Q: A phenylalanine on a strand of 3-hydroxyacyl-ACP dehydratase from Actinomycetes marks a site that also takes in helices and loops. What suits a 91-residue minibinder to this surface?

The target sequence is: MTAATRARVSPVAAEVRVEARTEDGLTAVARAEIRENEPVFAGHYPDFPIFPGVCVLECVQRAATDGEAAPAPSDLAAVESARFAGAVYPGDTLHLTLTWRPTEGGLRCDAVALTQRGRAATVRLRYTTAGGER

The starting binder is: MSRERELPITLYINRSLFERLVKAYEREEGKPPPLDDVLRGDSEDLQIDAITFFFPGGLGGFSREDFENFELEYDEEEEIVKVRFRRRARR

Computed backbone of the complex, before any changes:
Amino acid sequence: MTAATRARVSPVAAEVRVEARTEDGLTAVARAEIRENEPVFAGHYPDFPIFPGVCVLECVQRAATDGEAAPAPSDLAAVESARFAGAVYPGDTLHLTLTWRPTEGGLRCDAVALTQRGRAATVRLRYTTAGGER
Amino acid sequence: MSRERELPITLYINRSLFERLVKAYEREEGKPPPLDDVLRGDSEDLQIDAITFFFPGGLGGFSREDFENFELEYDEEEEIVKVRFRRRARR
């Protein structure tokens, strides 16, 4: 009997906010402020507080499925790649640029995550359109 | 025949970041992460320790069974650690 019993609480407390998108709806930019009080920093790690790569990926997934960014309702089918090149620290702003491309039966989203120190991650997500492919 | 969807996930971690994470793990746990044993597939129990190393704070409620297909590969040419696994879809 815990606070997370009924719903699995995301470890990411930051709000991921879509700030703009192109006229064709195939590119969007989003932002997240990674604050010192993020829950993950309490245990990850003493002397080396680093925002876990899985948390960066969650920020990307939230932006990519946000109704203000996503071109169409869709289901995540794969994380085809997530490349983590740099650390994200407490106090960083995470800047996300998301680009969508149509695929057979769905969409591909390519995302770049930047901080003040440069590229932190690149992510490729594949989505299927809602409607259930077998 | 299952209608359950599996979510394949592939991660690449820059070598210098990976090495910093190893050092942080060693300070916290008092021992190196068991990556060689996982790479050889010698122990299923060590897969959880390796996953905890890569994803401290969890992957949003992953269980031990979600990592049965965990694969780890070090690419020396590209200086990248590649991690693959399949996560059962929640829907």

A: Each variant is compared with the template, the best design up to that point. The structures and the changes in binding are all computed estimates, which only experiments could confirm.

Q: What does N14D do in the binder's first strand?

A: Computed binding stays about level, and the template is kept. An amide becomes a negatively charged group of similar size, but neither design is placed reliably enough on the target to assign contacts.

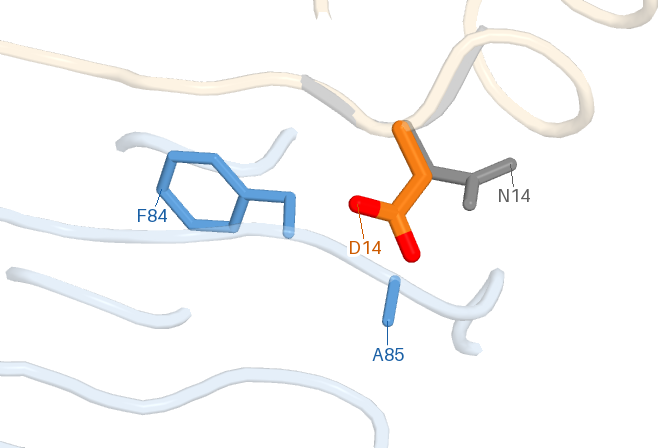
N14D near target F84 and A85, with the old side chain gray, the new one orange and target residues blue. Each close-up shows one of several predicted models, with close polar atoms joined by dashes; only those that persist from model to model count as bonds in the text.

Q: And Y12W, on the same strand?

A: It is a poorer predicted binder. Tryptophan is bulkier than tyrosine and lacks its hydroxyl, though with both placements uncertain, the cause is open.

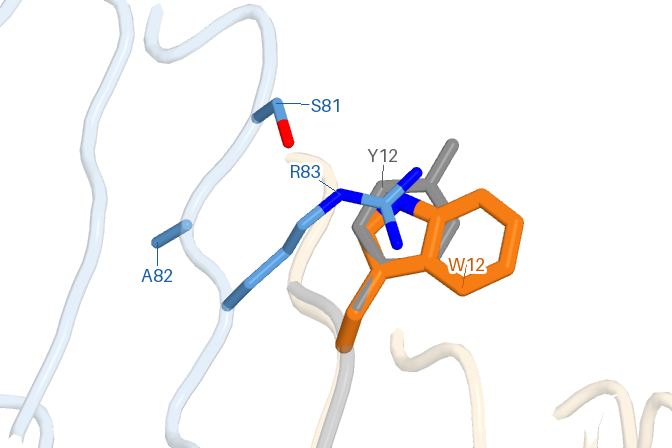
Y12W beside target S81, A82 and R83.

Q: What about R91S, at the binder's C-terminus?

A: Computed binding is essentially unchanged. The tail loses a positive charge, and the binder still has no dependable position on the target.

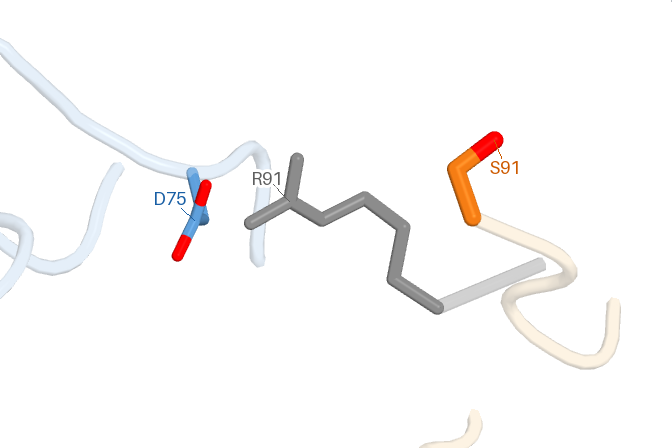
R91S with target D75.

Q: Suppose Y12T comes with R20E in the first helix and L59I in a loop?

A: Computed binding goes down. The variant removes a ring, reverses a charge and reshapes a hydrophobic side chain, and there are no trustworthy contacts to separate these effects.

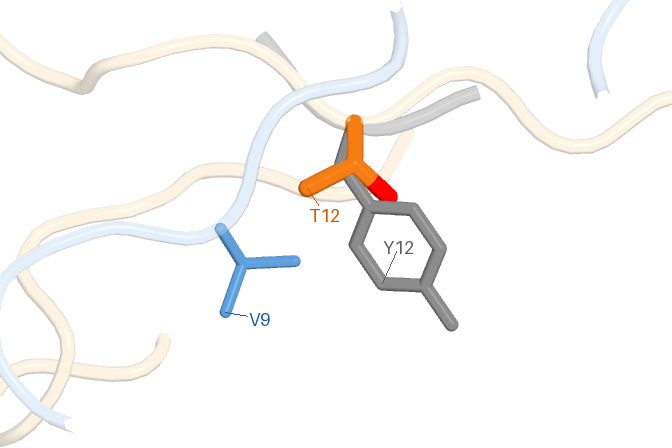
Y12T near target V9, with the template laid onto the variant's pose.

Q: How does R20F fare alone?

A: This is a poorer predicted binder. Arginine's charge or hydrogen bonding may be useful here, but the docking is too uncertain to show it.

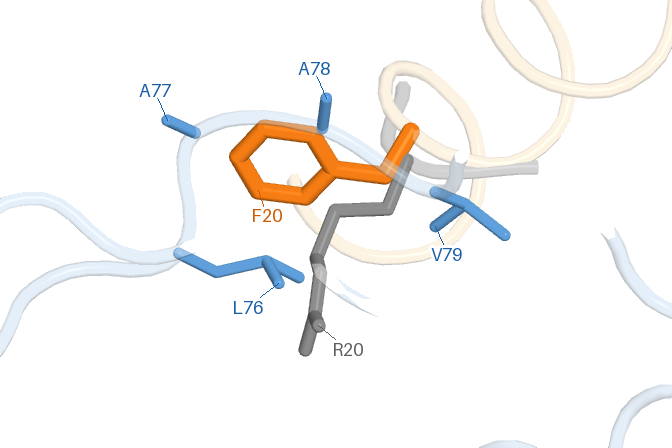
R20F near target L76, A77, A78 and V79, with the template laid onto the variant's pose.

Q: What about Y12R with the loop substitutions L59D and E78D?

A: Together they send computed binding down. Charged side chains replace an aromatic and an aliphatic one, and an acid is shortened. Without a reliable complex, the loss cannot be traced to any one of them.

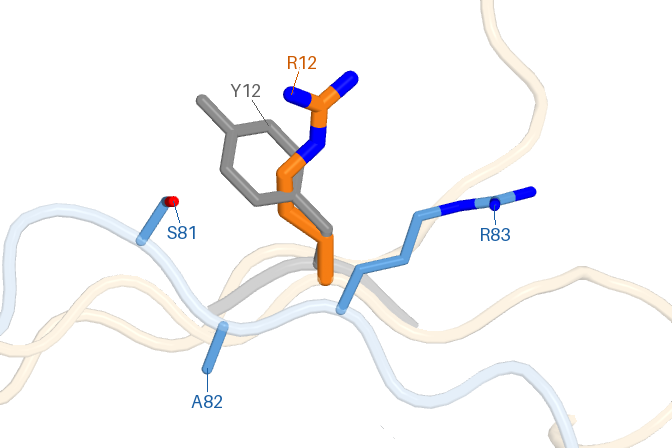
Y12R beside target S81, A82 and R83.

Q: And L17D, in the first helix?

A: Computed binding goes down, so the starting design remains the template. Aspartate is less suited than leucine to both helices and hydrophobic surfaces. Either could matter, as the placement is still unresolved.

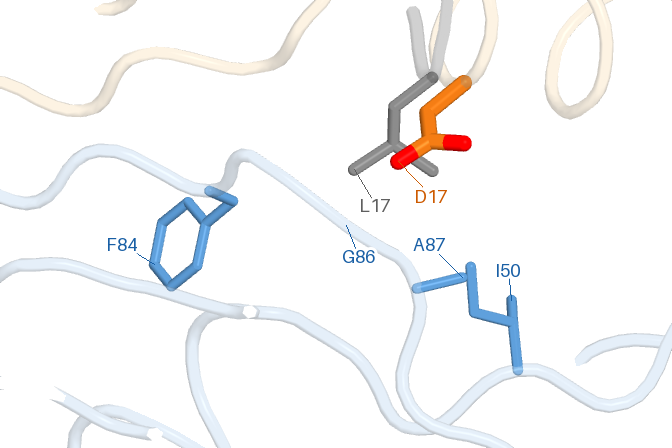
L17D among target I50, F84, G86 and A87.

Q: What happens with P56R, in a binder loop?

A: Computed binding goes up sharply, and this variant becomes the template. The binder now has a credible position, in which R56 only grazes target H44, Y45 and V54. Such light contact hardly explains the gain. Removing proline's backbone constraint may let the neighboring binder residues settle against the target.

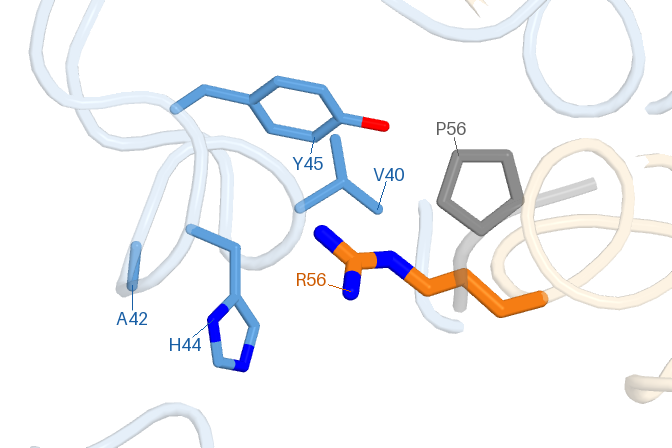
P56R near target V40, A42, H44 and Y45, with the preceding template laid onto the variant's pose.

Q: On that template, what do L7R, R20K and F54Y do together?

A: They make a far poorer predicted binder, whose placement is again uncertain. In the template, L7 on the first strand rests against target L76, A77 and A78. Binder R20 lies along target F48 and I50 and hydrogen-bonds to Y89, while binder F54, in the third helix, meets target G53 and F84. Adding a charge or hydroxyl at nonpolar contacts could be costly, as could losing arginine's geometry, but the variant does not tell these apart.

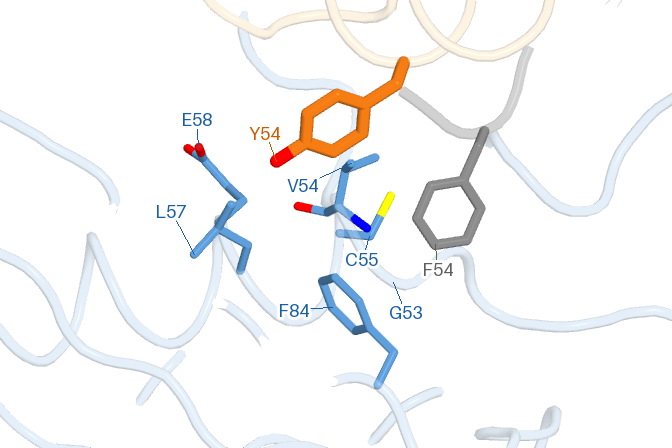
F54Y among target G53, V54, C55, L57, E58 and F84, with the variant laid onto the template's pose.

Q: What about F55M, also in the third helix?

A: Computed binding goes down. Binder F55 sits against target V54, whereas methionine finds no lasting contact and the binder shifts. The rigid ring probably covers that valine better than a flexible chain does.

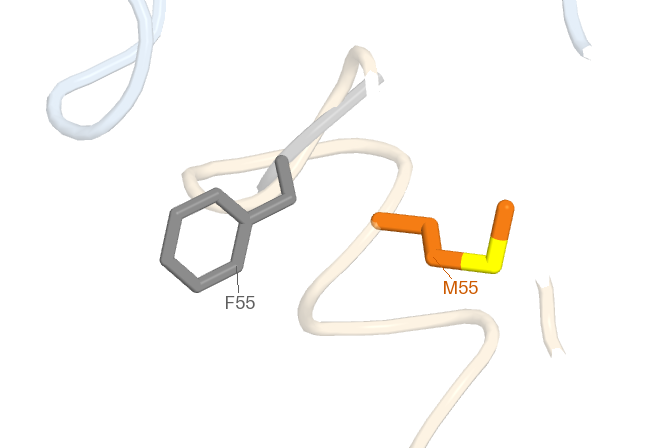
F55M with the template laid onto the variant's pose and no target residue close enough to draw.

Q: Back on the first strand, how does Y12H do?

A: It is a poorer predicted binder. Tyrosine lies across target S81 and R83, and its backbone hydrogen-bonds to those of A82 and F84. Histidine keeps the backbone pairing and the R83 contact, even adding a hydrogen bond to R83, but loses S81. Binder N14 also loses its hydrogen bond to the backbone of target A85. The new polar contact apparently cannot make up for these losses.

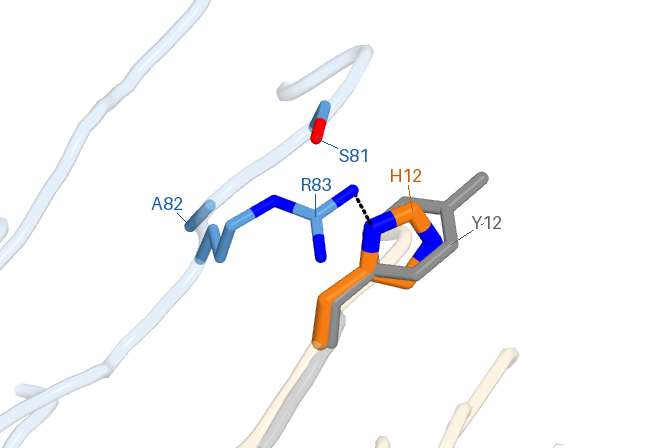
Y12H beside target S81, A82 and R83.

Q: And P33L, in a binder loop?

A: Computed binding goes up, and L33 joins R56 in the template. Neither proline nor leucine touches the target consistently here, so the contacts do not explain the gain.

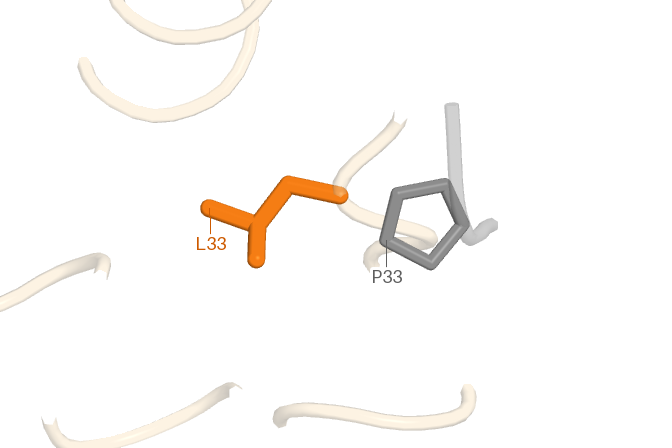
P33L with the preceding template laid onto the variant's pose and no target residue within drawing range.

Q: What does L7Q do?

A: It lowers computed binding. Leucine spans target L76, A77 and A78, while glutamine hydrogen-bonds to the L76 backbone and rests only against A77. This stretch of small and hydrophobic residues seems to reward nonpolar coverage more than an added hydrogen bond.

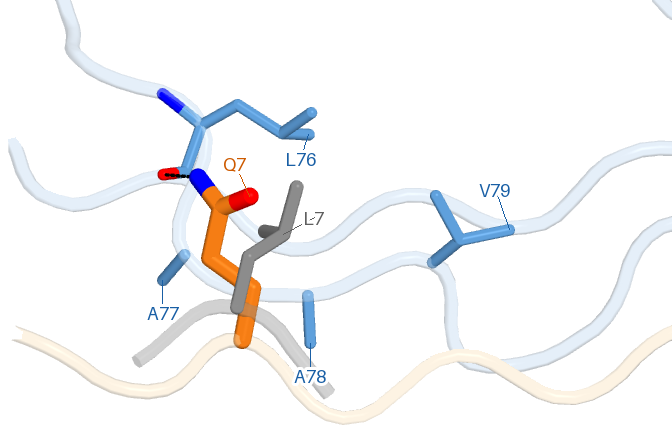
L7Q beside target L76, A77, A78 and V79.

Q: What about E4Q and R5M in the N-terminal loop, together with L21Y in the first helix?

A: The variant is a far better predicted binder, and all three substitutions enter the template. Binder position 4 has no persistent contact before or after, and M5 gives up arginine's faint contact with target T128. Binder L21 has no stable partner, but Y21 lies against target I50 and P52 and hydrogen-bonds to the backbones of F51 and G53. Tyrosine plausibly suits this loop by offering a ring to its nonpolar side chains and a hydroxyl to its backbone.

The binder also shifts. Its I13 now meets target F84, and its F54 forms backbone hydrogen bonds with target G53 and V54. It loses the hydrogen bond from N14 to target A85, along with the contacts of R20 with target I50 and A24 with target Y45. This variant alone cannot divide the credit among the substitutions.

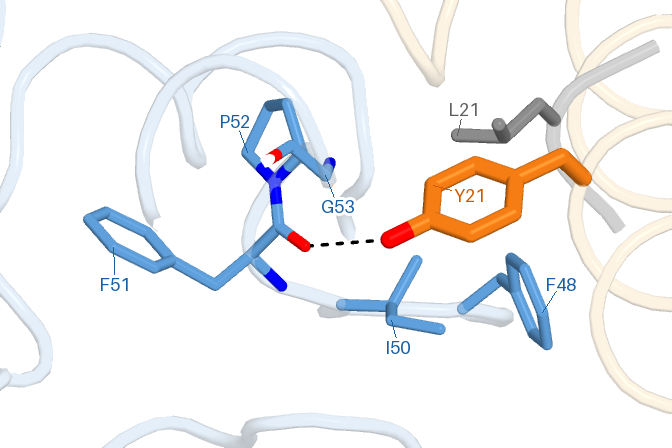
L21Y among target F48, I50, F51, P52 and G53.

Q: How does Y12E fare there?

A: Computed binding goes down steeply. Glutamate keeps the backbone pairing with target A82 and F84 and still touches R83, but no salt bridge appears and the S81 contact is lost. A new contact between binder F53 and target Y45 does not compensate. As with histidine, the likely shortfall is tyrosine's fit across the target strand.

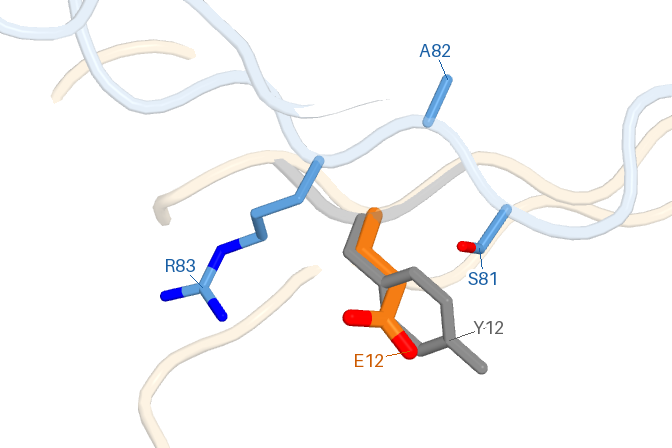
Y12E beside target S81, A82 and R83.

Q: What if M5R restores the arginine?

A: The result is a poorer predicted binder, so M5 stays. Neither residue holds a target contact in this comparison, and binder R20 regains target I50, leaving the drop unexplained by contacts. It does indicate that methionine contributes to the gain from the three combined substitutions.

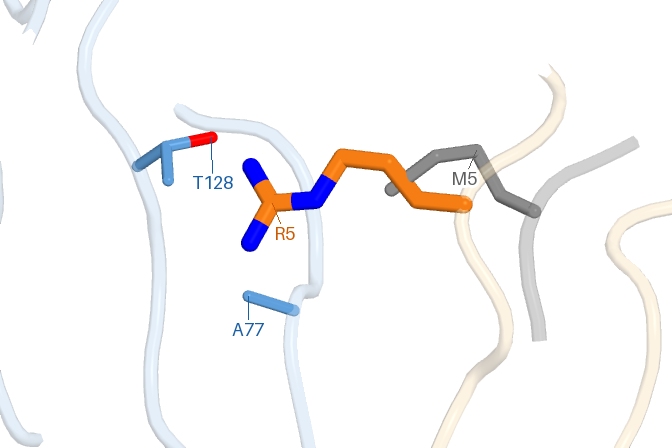
M5R near target A77 and T128.

Q: And if Q4E restores the glutamate?

A: Computed binding holds about steady, and the template keeps Q4. Neither side chain engages the target in a lasting way, which fits a position that accepts an acid or an amide.

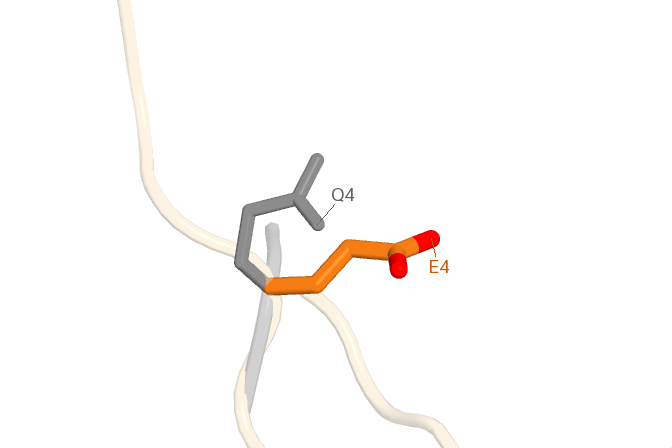
Q4E, with no target residue near enough to draw.

Q: Which design ranks highest overall?

A: The one carrying E4Q, R5M, L21Y, P33L and P56R. It is a far better predicted binder than the start, with a confidently modelled interface.

Its sequence is: MSRQMELPITLYINRSLFERYVKAYEREEGKPLPLDDVLRGDSEDLQIDAITFFFRGGLGGFSREDFENFELEYDEEEEIVKVRFRRRARR

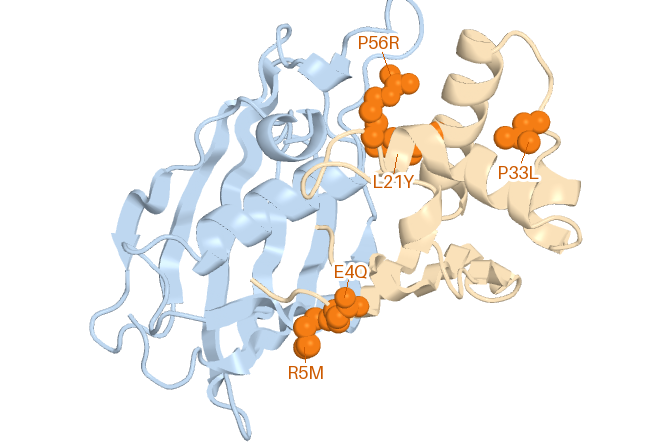
The whole final complex, with the target pale blue, the binder pale orange and side chains that differ from the start as orange spheres.

Q: What does this target want from a binder?

A: The predictions favor a binder strand whose backbone, at P8, T10, Y12 and N14, pairs with target V79, A82 and F84. Along it, they prefer a nonpolar leucine at position 7 and tyrosine at 12. Target F84 is the hydrophobic center, surrounded by binder L11, I13, L17 and F54.

In the modelled first helix, R20 reaches target F48 and Y89, Y21 offers a ring and hydroxyl to target I50 through G53, and R27 forms a salt bridge with target D47. Binder F54, F55, L59 and F62 supply hydrophobic cover for target V54, while binder R56 now rests against target V40 and P52. Several of these roles, including that of Y21, are inferred from the structure without a single substitution to isolate them.

The predictions also favor M5, L33 and R56 over the starting arginine and prolines, although direct contacts explain little of that. They disfavor glutamine at 7, tryptophan, histidine or glutamate at 12, aspartate at 17, phenylalanine at 20 and methionine at 55. On the binder's strand in particular, they favor keeping broad side-chain packing over trading it for a new hydrogen bond.